# Mutations in a nanobody designed against a DUF1292 protein

The target is a DUF1292 domain-containing protein from Candidatus Onthousia.

Target sequence: MDDTKFKIEVDGEIKEAEMLKTVSLDGENYAIYAIDKGDETSDILASRVVKDNDGKDTLVDLETDEERNKIKDIVNAMFS

Starting nanobody, numbered sequentially along the chain: EVQLVESGGGLVQAGGSLRLSCVASGITISNHLLAWYRQPPGNERDWVATIVRSHRYYADSVKGRFTVSRDNAKNTLYLQMNSLEPEDTATYYCWDYDNNIWGQGTLVTVSS

The predicted pose of the binder on its target:
């Protein structure tokens, strides 16, 4: 996938996202991406990158509080 | 030797402008996530701005006054600071997330 833009479902709505950075942590890969809110603002989100049954990258929610806290610290250092 | 070197700091009156530079050597910073931080006297280091690819992000306190940019040909990160206020007084640092390295800092003093 050569394009940094992709579609993602958030709260039942399909939104366009743009990849900002990929981070490796503890043997897992994470995507940090921006969601355009349509009012000249964007949210920055993070998800874990996993392979689906066809071997394609897909994004899943973070699973543990420790994982969420570690990724939150990394994202905060980048953007806050 | 790998390093980031900030420059452009100095004494300026409120309302004035400065442009900070952060020159990288020994590494290439193109396509890196780069940030400016600042440390006011006696305080913790605070995030100011980030550039990654074409995206630019700013702390609320500097939005509309500061602009971050990059010149890949010069391997240099910039921070243009306009409408400076005394609370902008700090040592300014550049950070390369990808290599986890910091510059030595450049002091900006804004007088009223």
């Amino acid at each position: 996938m050569d394009d940094t833009k992709f579609k993602i479902e958030v709260d039942g709505e399909i939104k366009e996202a743009e990849m900002l950075k990929t981070v490796s942590l503890d043997g897992e890969n994470y995507a940090i991406y921006a969601i355009d809110k349509g009012d000249e603002t964007s949210d920055i989100l993070a998800s874990r990158v996993v392979k689906d049954n066809d071997g394609k990258d897909t994004l899943v929610d973070l699973e543990t509080d420790e994982e969420r806290n570690k990724i939150k610290d990394i994202v905060n250092a980048m953007f806050s | 030797e790998v390093q980031l070197v900030e420059s452009g700091g100095g004494l300026v009156q409120a309302g004035g402008s400065l442009r900070l530079s952060c020159v990288a050597s020994g590494i290439t910073i193109s396509n890196h996530l780069l940030a400016w931080y600042r440390q006011p006297p006696g305080n913790e280091r605070d995030w100011v701005a980030t550039i990654v690819r074409s995206h630019r992000y700013y702390a609320d306190s500097v939005k509309g006054r500061f602009t971050v940019s990059r010149d890949n040909a010069k391997n240099t990160l910039y921070l243009q600071m306009n409408s400076l206020e005394p609370e902008d007084t700090a040592t300014y640092y550049c950070w390369d997330y990808d290599n986890n390295i910091w510059g030595q800092g450049t002091l900006v003093t804004v007088s009223s």

All structures and binding outcomes here are computed predictions rather than measurements.

## CDR3 and CDR1 near target Lys21

Binding by the tyrosine 97 to lysine mutant is predicted to trail that of the parent sequence, here the starting nanobody. In CDR3, Tyr97 packs against target Lys21 and Met78. Lysine keeps the Met78 contact and hydrogen bonds to the target backbone at Ala77, Met78 and Ser80, but it leaves Lys21, and binder Trp95 loses target Ala77. The new bonds apparently do not make up for the lost aromatic packing.

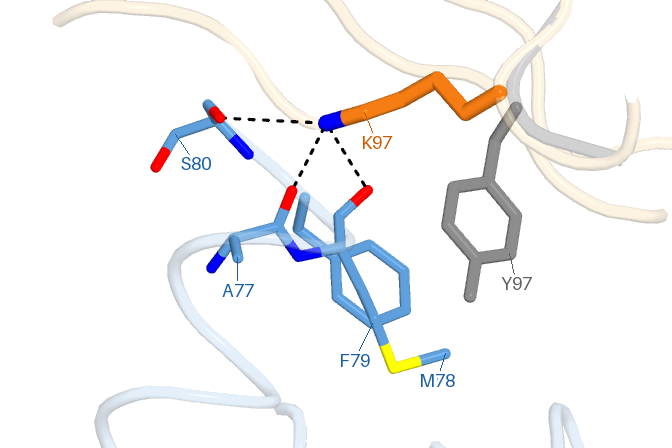
Tyrosine 97 to lysine near target Ala77, Met78, Phe79 and Ser80, with the old binder overlaid on the new pose (old side chain gray, new orange, target residues blue). Each close-up shows one of several predicted models, with close polar atoms joined by dashes; only those that persist from model to model count as bonds in the text.

The mutant combining histidine 32 to asparagine with tyrosine 97 to tryptophan looks like an improvement in predicted binding. Trp97 retains target Lys21 and Met78 and also reaches Val23, as suits a larger ring on a nonpolar surface. Position 32 in CDR1 only grazes target Lys21 before and after, although the backbone of neighboring Asn31 gains a hydrogen bond to that lysine. Neither mutation can be credited alone, and both pass into the parent sequence.

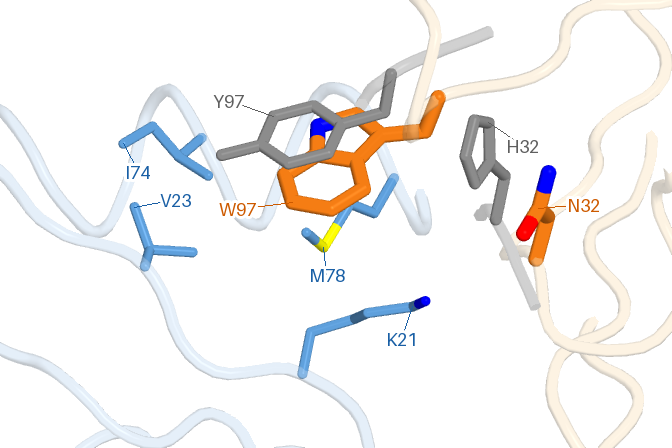
Tyrosine 97 to tryptophan and histidine 32 to asparagine, with target Lys21, Val23, Ile74 and Met78.

## Side chains of CDR2 and CDR3

Valine 52 to tryptophan, evaluated with tryptophan 97 to isoleucine, greatly hurts predicted binding. The complex cannot be modelled with confidence. In the parent sequence, Val52 of CDR2 rests on target Leu20 and Phe79, where tryptophan may be too bulky, while isoleucine may cover too little of the surface beneath Trp97. Either could be responsible.

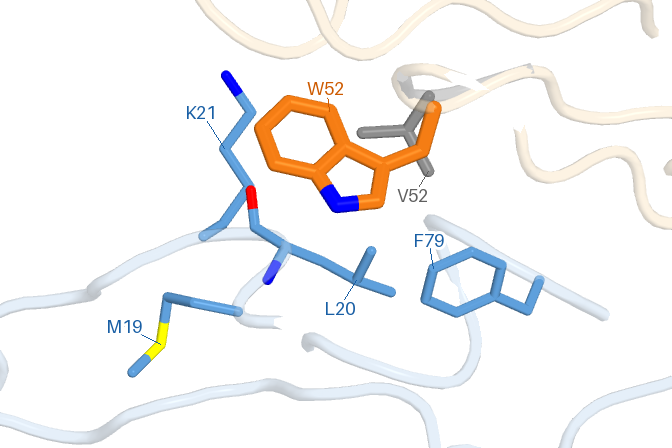
Valine 52 to tryptophan, overlaid on the parent pose, with target Met19, Leu20, Lys21 and Phe79.

The mutant with histidine 55 to valine and tryptophan 95 to leucine is expected to bind much less strongly than the parent sequence. Val55 keeps histidine's packing on target Leu20 but cannot form its hydrogen bonds to Glu18 and Ser42. Leu95 has no stable contact where tryptophan lay against target Ala77, and binder Leu33 also loses target Lys21 and Phe79. The two mutations' effects cannot be separated.

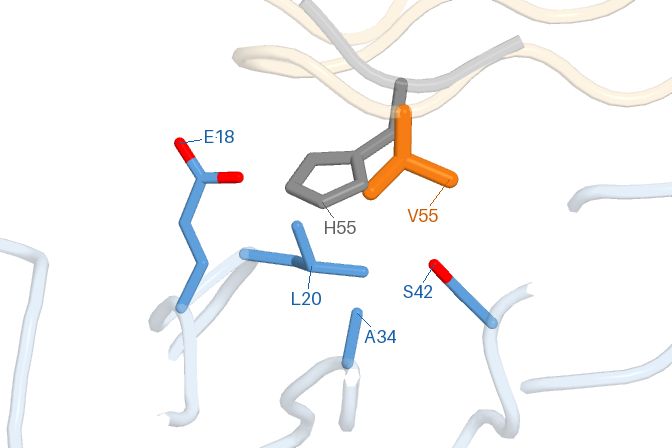
Histidine 55 to valine, with target Glu18, Leu20, Ala34 and Ser42.

With aspartate 98 to asparagine, predicted binding is far looser, and no reliable pose emerges. Asp98 in CDR3 forms a salt bridge with target Lys21. Asparagine is similar in size but neutral, which suggests that the charge matters.

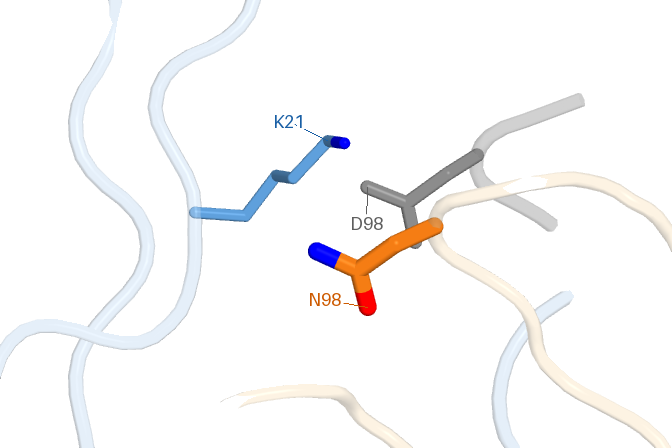
Aspartate 98 to asparagine, with target Lys21.

Binding by the mutant with threonine 50 to leucine and valine 52 to isoleucine is predicted to fall far behind that of the parent sequence. Its placement on the target is uncertain. Thr50 in CDR2 hydrogen bonds to the backbone of target Met78 and, like Val52, packs on Phe79. Leucine lacks the hydroxyl, and both larger side chains may crowd this spot.

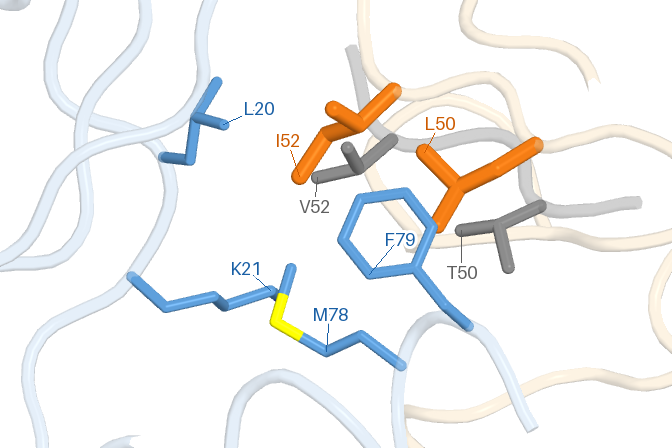
Threonine 50 to leucine and valine 52 to isoleucine, with target Leu20, Lys21, Met78 and Phe79.

## CDR1 and CDR2 along the target's strand and helix

The asparagine 32 to tyrosine mutant looks like a step backward in predicted binding. Both side chains merely brush target Lys21, so the contacts do not explain the decline.

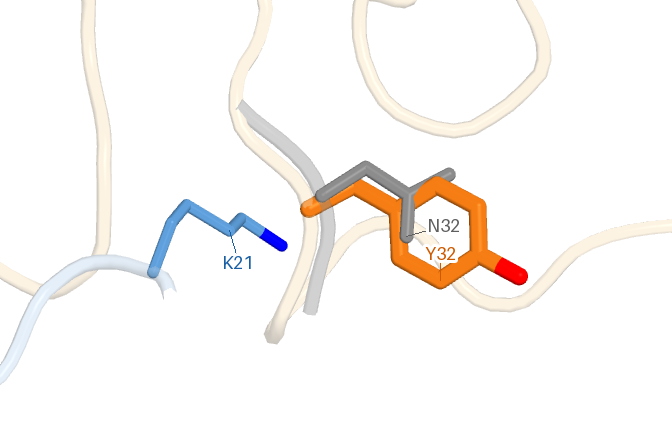
Asparagine 32 to tyrosine, with target Lys21.

Threonine 50 to valine, evaluated alone, severely hurts predicted binding and leaves the pose unresolved. Valine nearly matches threonine in shape but has a methyl in place of the hydroxyl. The hydrogen bond to the backbone of target Met78, at the end of the helix, is therefore the likely requirement.

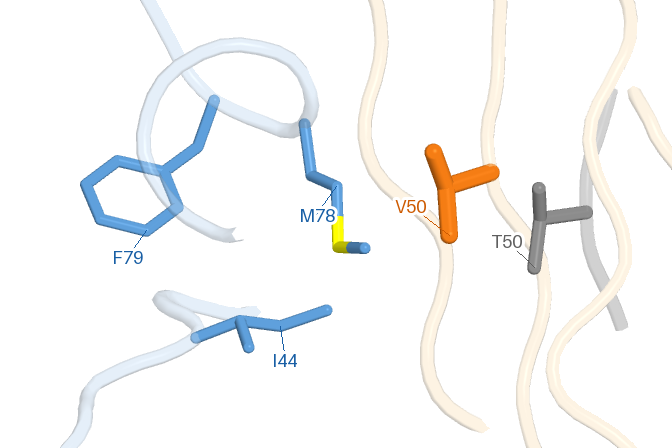
Threonine 50 to valine, with target Ile44, Met78 and Phe79.

In the model, the leucine 33 to phenylalanine mutant seems to bind far less strongly than the parent sequence. Leu33 in CDR1 fits against target Lys21, Met78 and Phe79. The ring gains Leu20 but gives up Phe79, while binder Val52, His55 and Trp97 lose target Phe79, Leu20 and Val23, respectively. The extra bulk probably disturbs the surrounding fit.

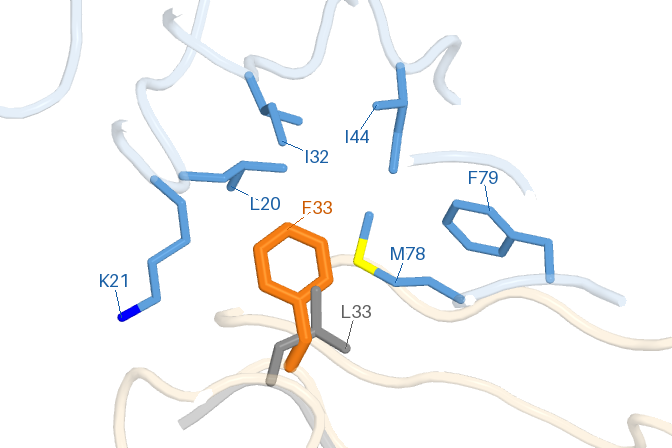
Leucine 33 to phenylalanine, with target Leu20, Lys21, Ile32, Ile44, Met78 and Phe79.

For arginine 53 to asparagine, predicted binding is about as tight as that of the parent sequence. Arg53 in CDR2 packs on target Thr4 and Glu18 and hydrogen bonds to the backbone of Met19. Asparagine keeps that bond and trades the packing for a hydrogen bond to Glu18, so a positive charge appears dispensable here. The parent sequence retains arginine.

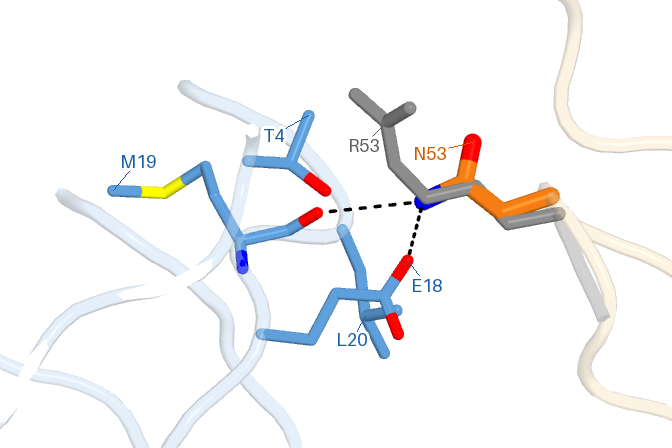
Arginine 53 to asparagine, with target Thr4, Glu18, Met19 and Leu20.

Binding by the mutant with threonine 50 to valine and aspartate 98 to glutamate is predicted to lag far behind that of the parent sequence. No dependable pose is found. Val50, unable to hydrogen bond to target Met78, has this effect alone, so it remains unknown whether glutamate could pair with target Lys21.

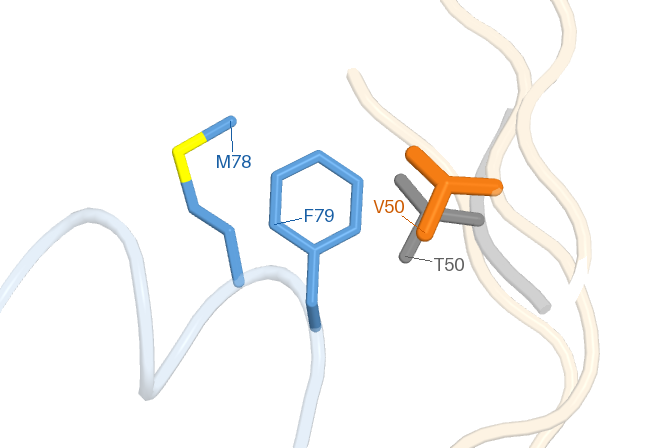
Threonine 50 to valine in the double mutant, with target Met78 and Phe79.

The asparagine 32 to arginine mutant looks like a large setback in predicted binding. Arginine makes no lasting target contact, and the hydrogen bonds from binder Asn31 to target Lys21 and from binder His55 to target Ser42 disappear. Since tyrosine is also unfavorable, larger residues here may unsettle CDR1, and arginine may additionally repel target Lys21.

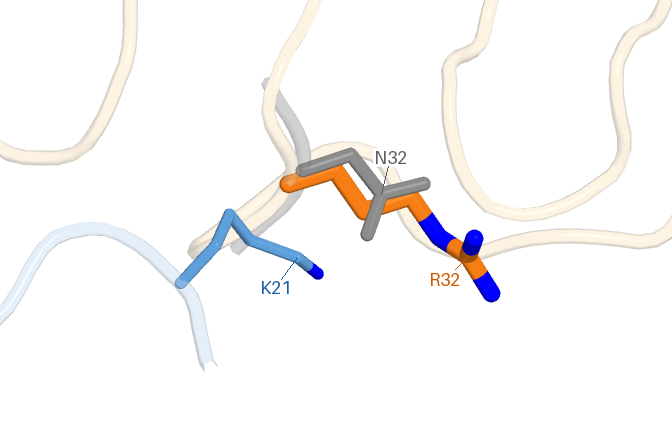
Asparagine 32 to arginine, with target Lys21.

## The turn of CDR2

Histidine 55 to arginine, evaluated alone, helps predicted binding. Histidine hydrogen bonds to target Glu18 and Ser42 and packs on Leu20, whereas arginine forms salt bridges with Glu18 and Asp36 and packs on Ala34. Its long side chain and broad charged tip seem well suited to spanning two carboxylates. Arg55 joins the parent sequence.

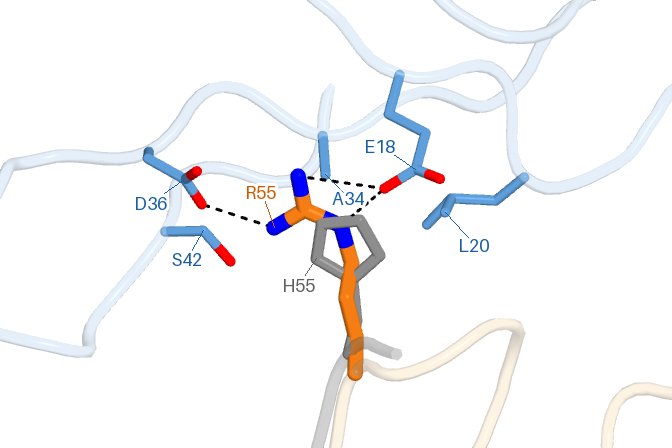
Histidine 55 to arginine, with target Glu18, Leu20, Ala34, Asp36 and Ser42.

The mutant with arginine 53 to serine and arginine 55 to leucine is expected to bind much less strongly than the parent sequence. Ser53 hydrogen bonds to target Glu18 but loses Thr4 and the Met19 backbone. Leu55 forfeits both salt bridges and only skims target Glu18, Leu20 and Ala34. A nonpolar residue probably suits this acidic patch poorly, though serine may share the cost.

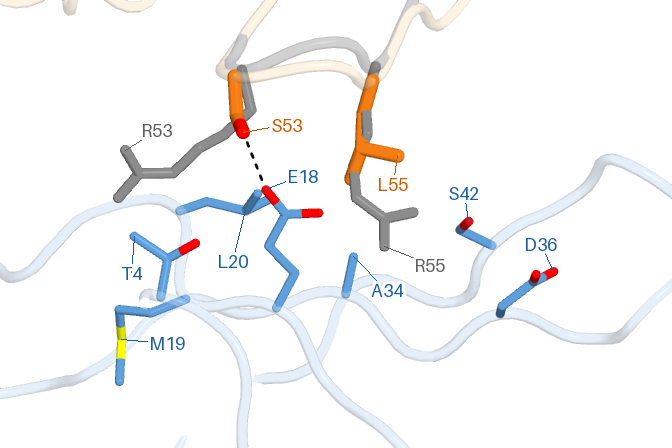
Arginine 53 to serine and arginine 55 to leucine, with target Thr4, Glu18, Met19, Leu20, Ala34, Asp36 and Ser42.

## The nonpolar center and its polar border

With leucine 33 to phenylalanine and tryptophan 95 to phenylalanine, predicted binding is looser than that of the parent sequence. Phe33 adds target Leu20 to leucine's contacts, but binder Val52 again loses target Phe79, consistent with crowding. The smaller ring of Phe95 does not hold tryptophan's contact with target Ala77. The decline is milder than with Phe33 alone, but the parent sequence has since changed, so Phe95 cannot be credited.

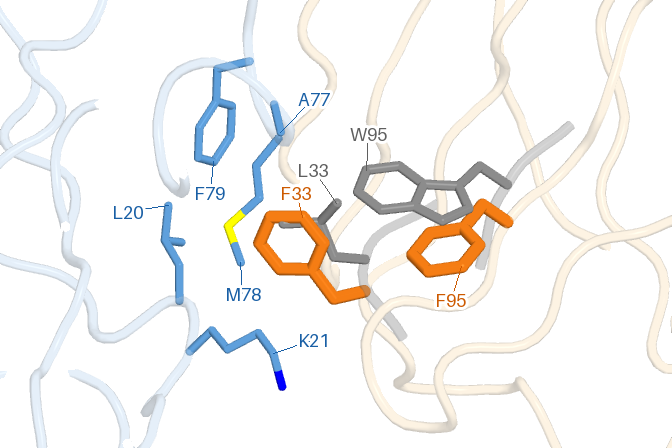
Leucine 33 to phenylalanine and tryptophan 95 to phenylalanine, with target Leu20, Lys21, Ala77, Met78 and Phe79.

Binding by the mutant with asparagine 32 to tyrosine and threonine 50 to glutamine is predicted to trail that of the parent sequence by a wide margin. The model cannot place it confidently. Glutamine is polar but may be too long to reproduce threonine's bond to target Met78, and Tyr32 is already unfavorable alone.

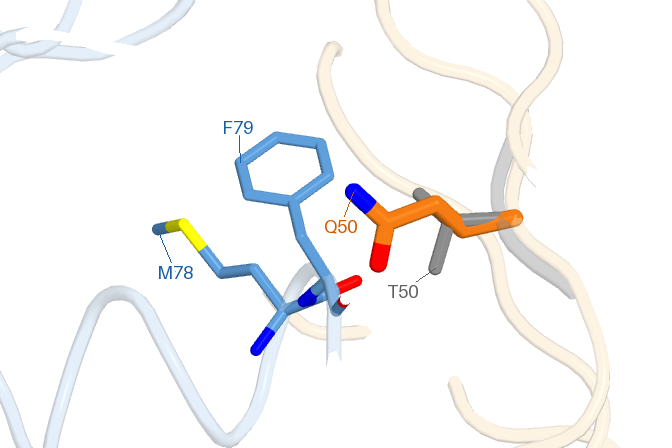
Threonine 50 to glutamine, overlaid on the parent pose, with target Met78 and Phe79.

The leucine 33 to serine mutant looks like a major step backward in predicted binding. Serine loses target Lys21 and Phe79 and scarcely reaches Met78, while binder Asn31 and Trp97 lose target Lys21 and Val23, respectively. Together with the phenylalanine results, this suggests a site that needs a medium-sized hydrophobic residue.

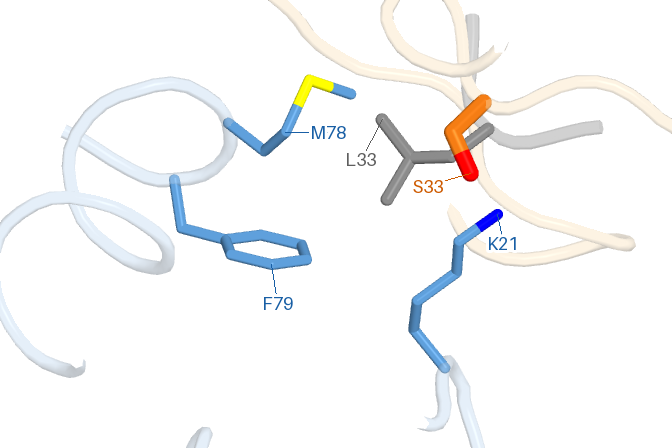
Leucine 33 to serine, with target Lys21, Met78 and Phe79.

Arginine 55 to lysine, evaluated alone, hurts predicted binding substantially. Lysine keeps the salt bridge with target Asp36 but loses Glu18 and Ala34, although binder Ser54 gains a hydrogen bond to Glu18. Positive charge alone appears insufficient, perhaps because lysine's compact amino group engages only one of the two acids.

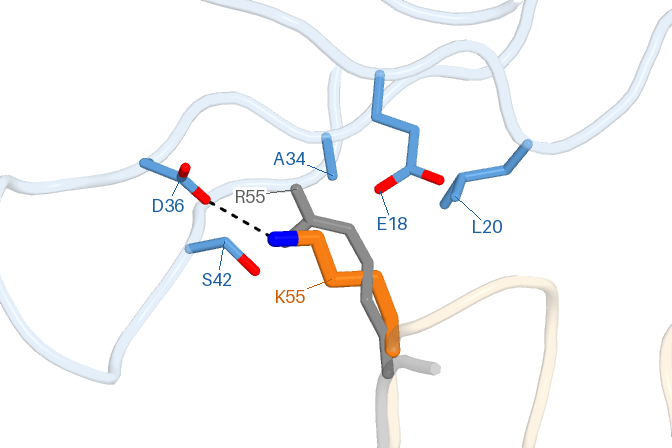
Arginine 55 to lysine, with target Glu18, Leu20, Ala34, Asp36 and Ser42.

## What the target favors

The best design carries histidine 32 to asparagine, histidine 55 to arginine and tyrosine 97 to tryptophan. It is predicted to bind far better than the starting nanobody, with a confidently modelled interface.

Final sequence: EVQLVESGGGLVQAGGSLRLSCVASGITISNNLLAWYRQPPGNERDWVATIVRSRRYYADSVKGRFTVSRDNAKNTLYLQMNSLEPEDTATYYCWDWDNNIWGQGTLVTVSS

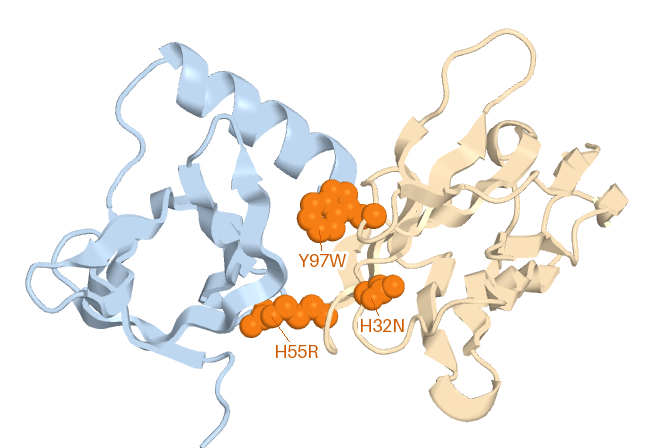
The final complex, with the target pale blue, the binder pale orange and the side chains that differ from the start as orange spheres.

The predictions favor closely fitted nonpolar side chains over target Leu20, Val23, Met78 and Phe79, supplied by binder Leu33, Val52 and Trp97. Trp95 covers target Ala77, although it and Val52 are varied only alongside other mutations. The end of the target helix offers backbone hydrogen bonds to binder Thr50 and to framework Tyr37 and Trp47. Those two framework residues are untested, as is binder Tyr57, which contacts target Ser42, Ile44 and Phe79.

Around this center, the predictions favor specific charge pairs: binder Asp98 with target Lys21, and binder Arg55 with target Glu18 and Asp36. Position 53 accepts arginine or asparagine, both of which bond to the target Met19 backbone, and position 32 does best with a small neutral residue. The changes to avoid are removing the hydroxyl at 50 or the charge at 98, enlarging or shrinking 33, adding bulk at 32, placing lysine at 55 or 97, and probably making 55 nonpolar.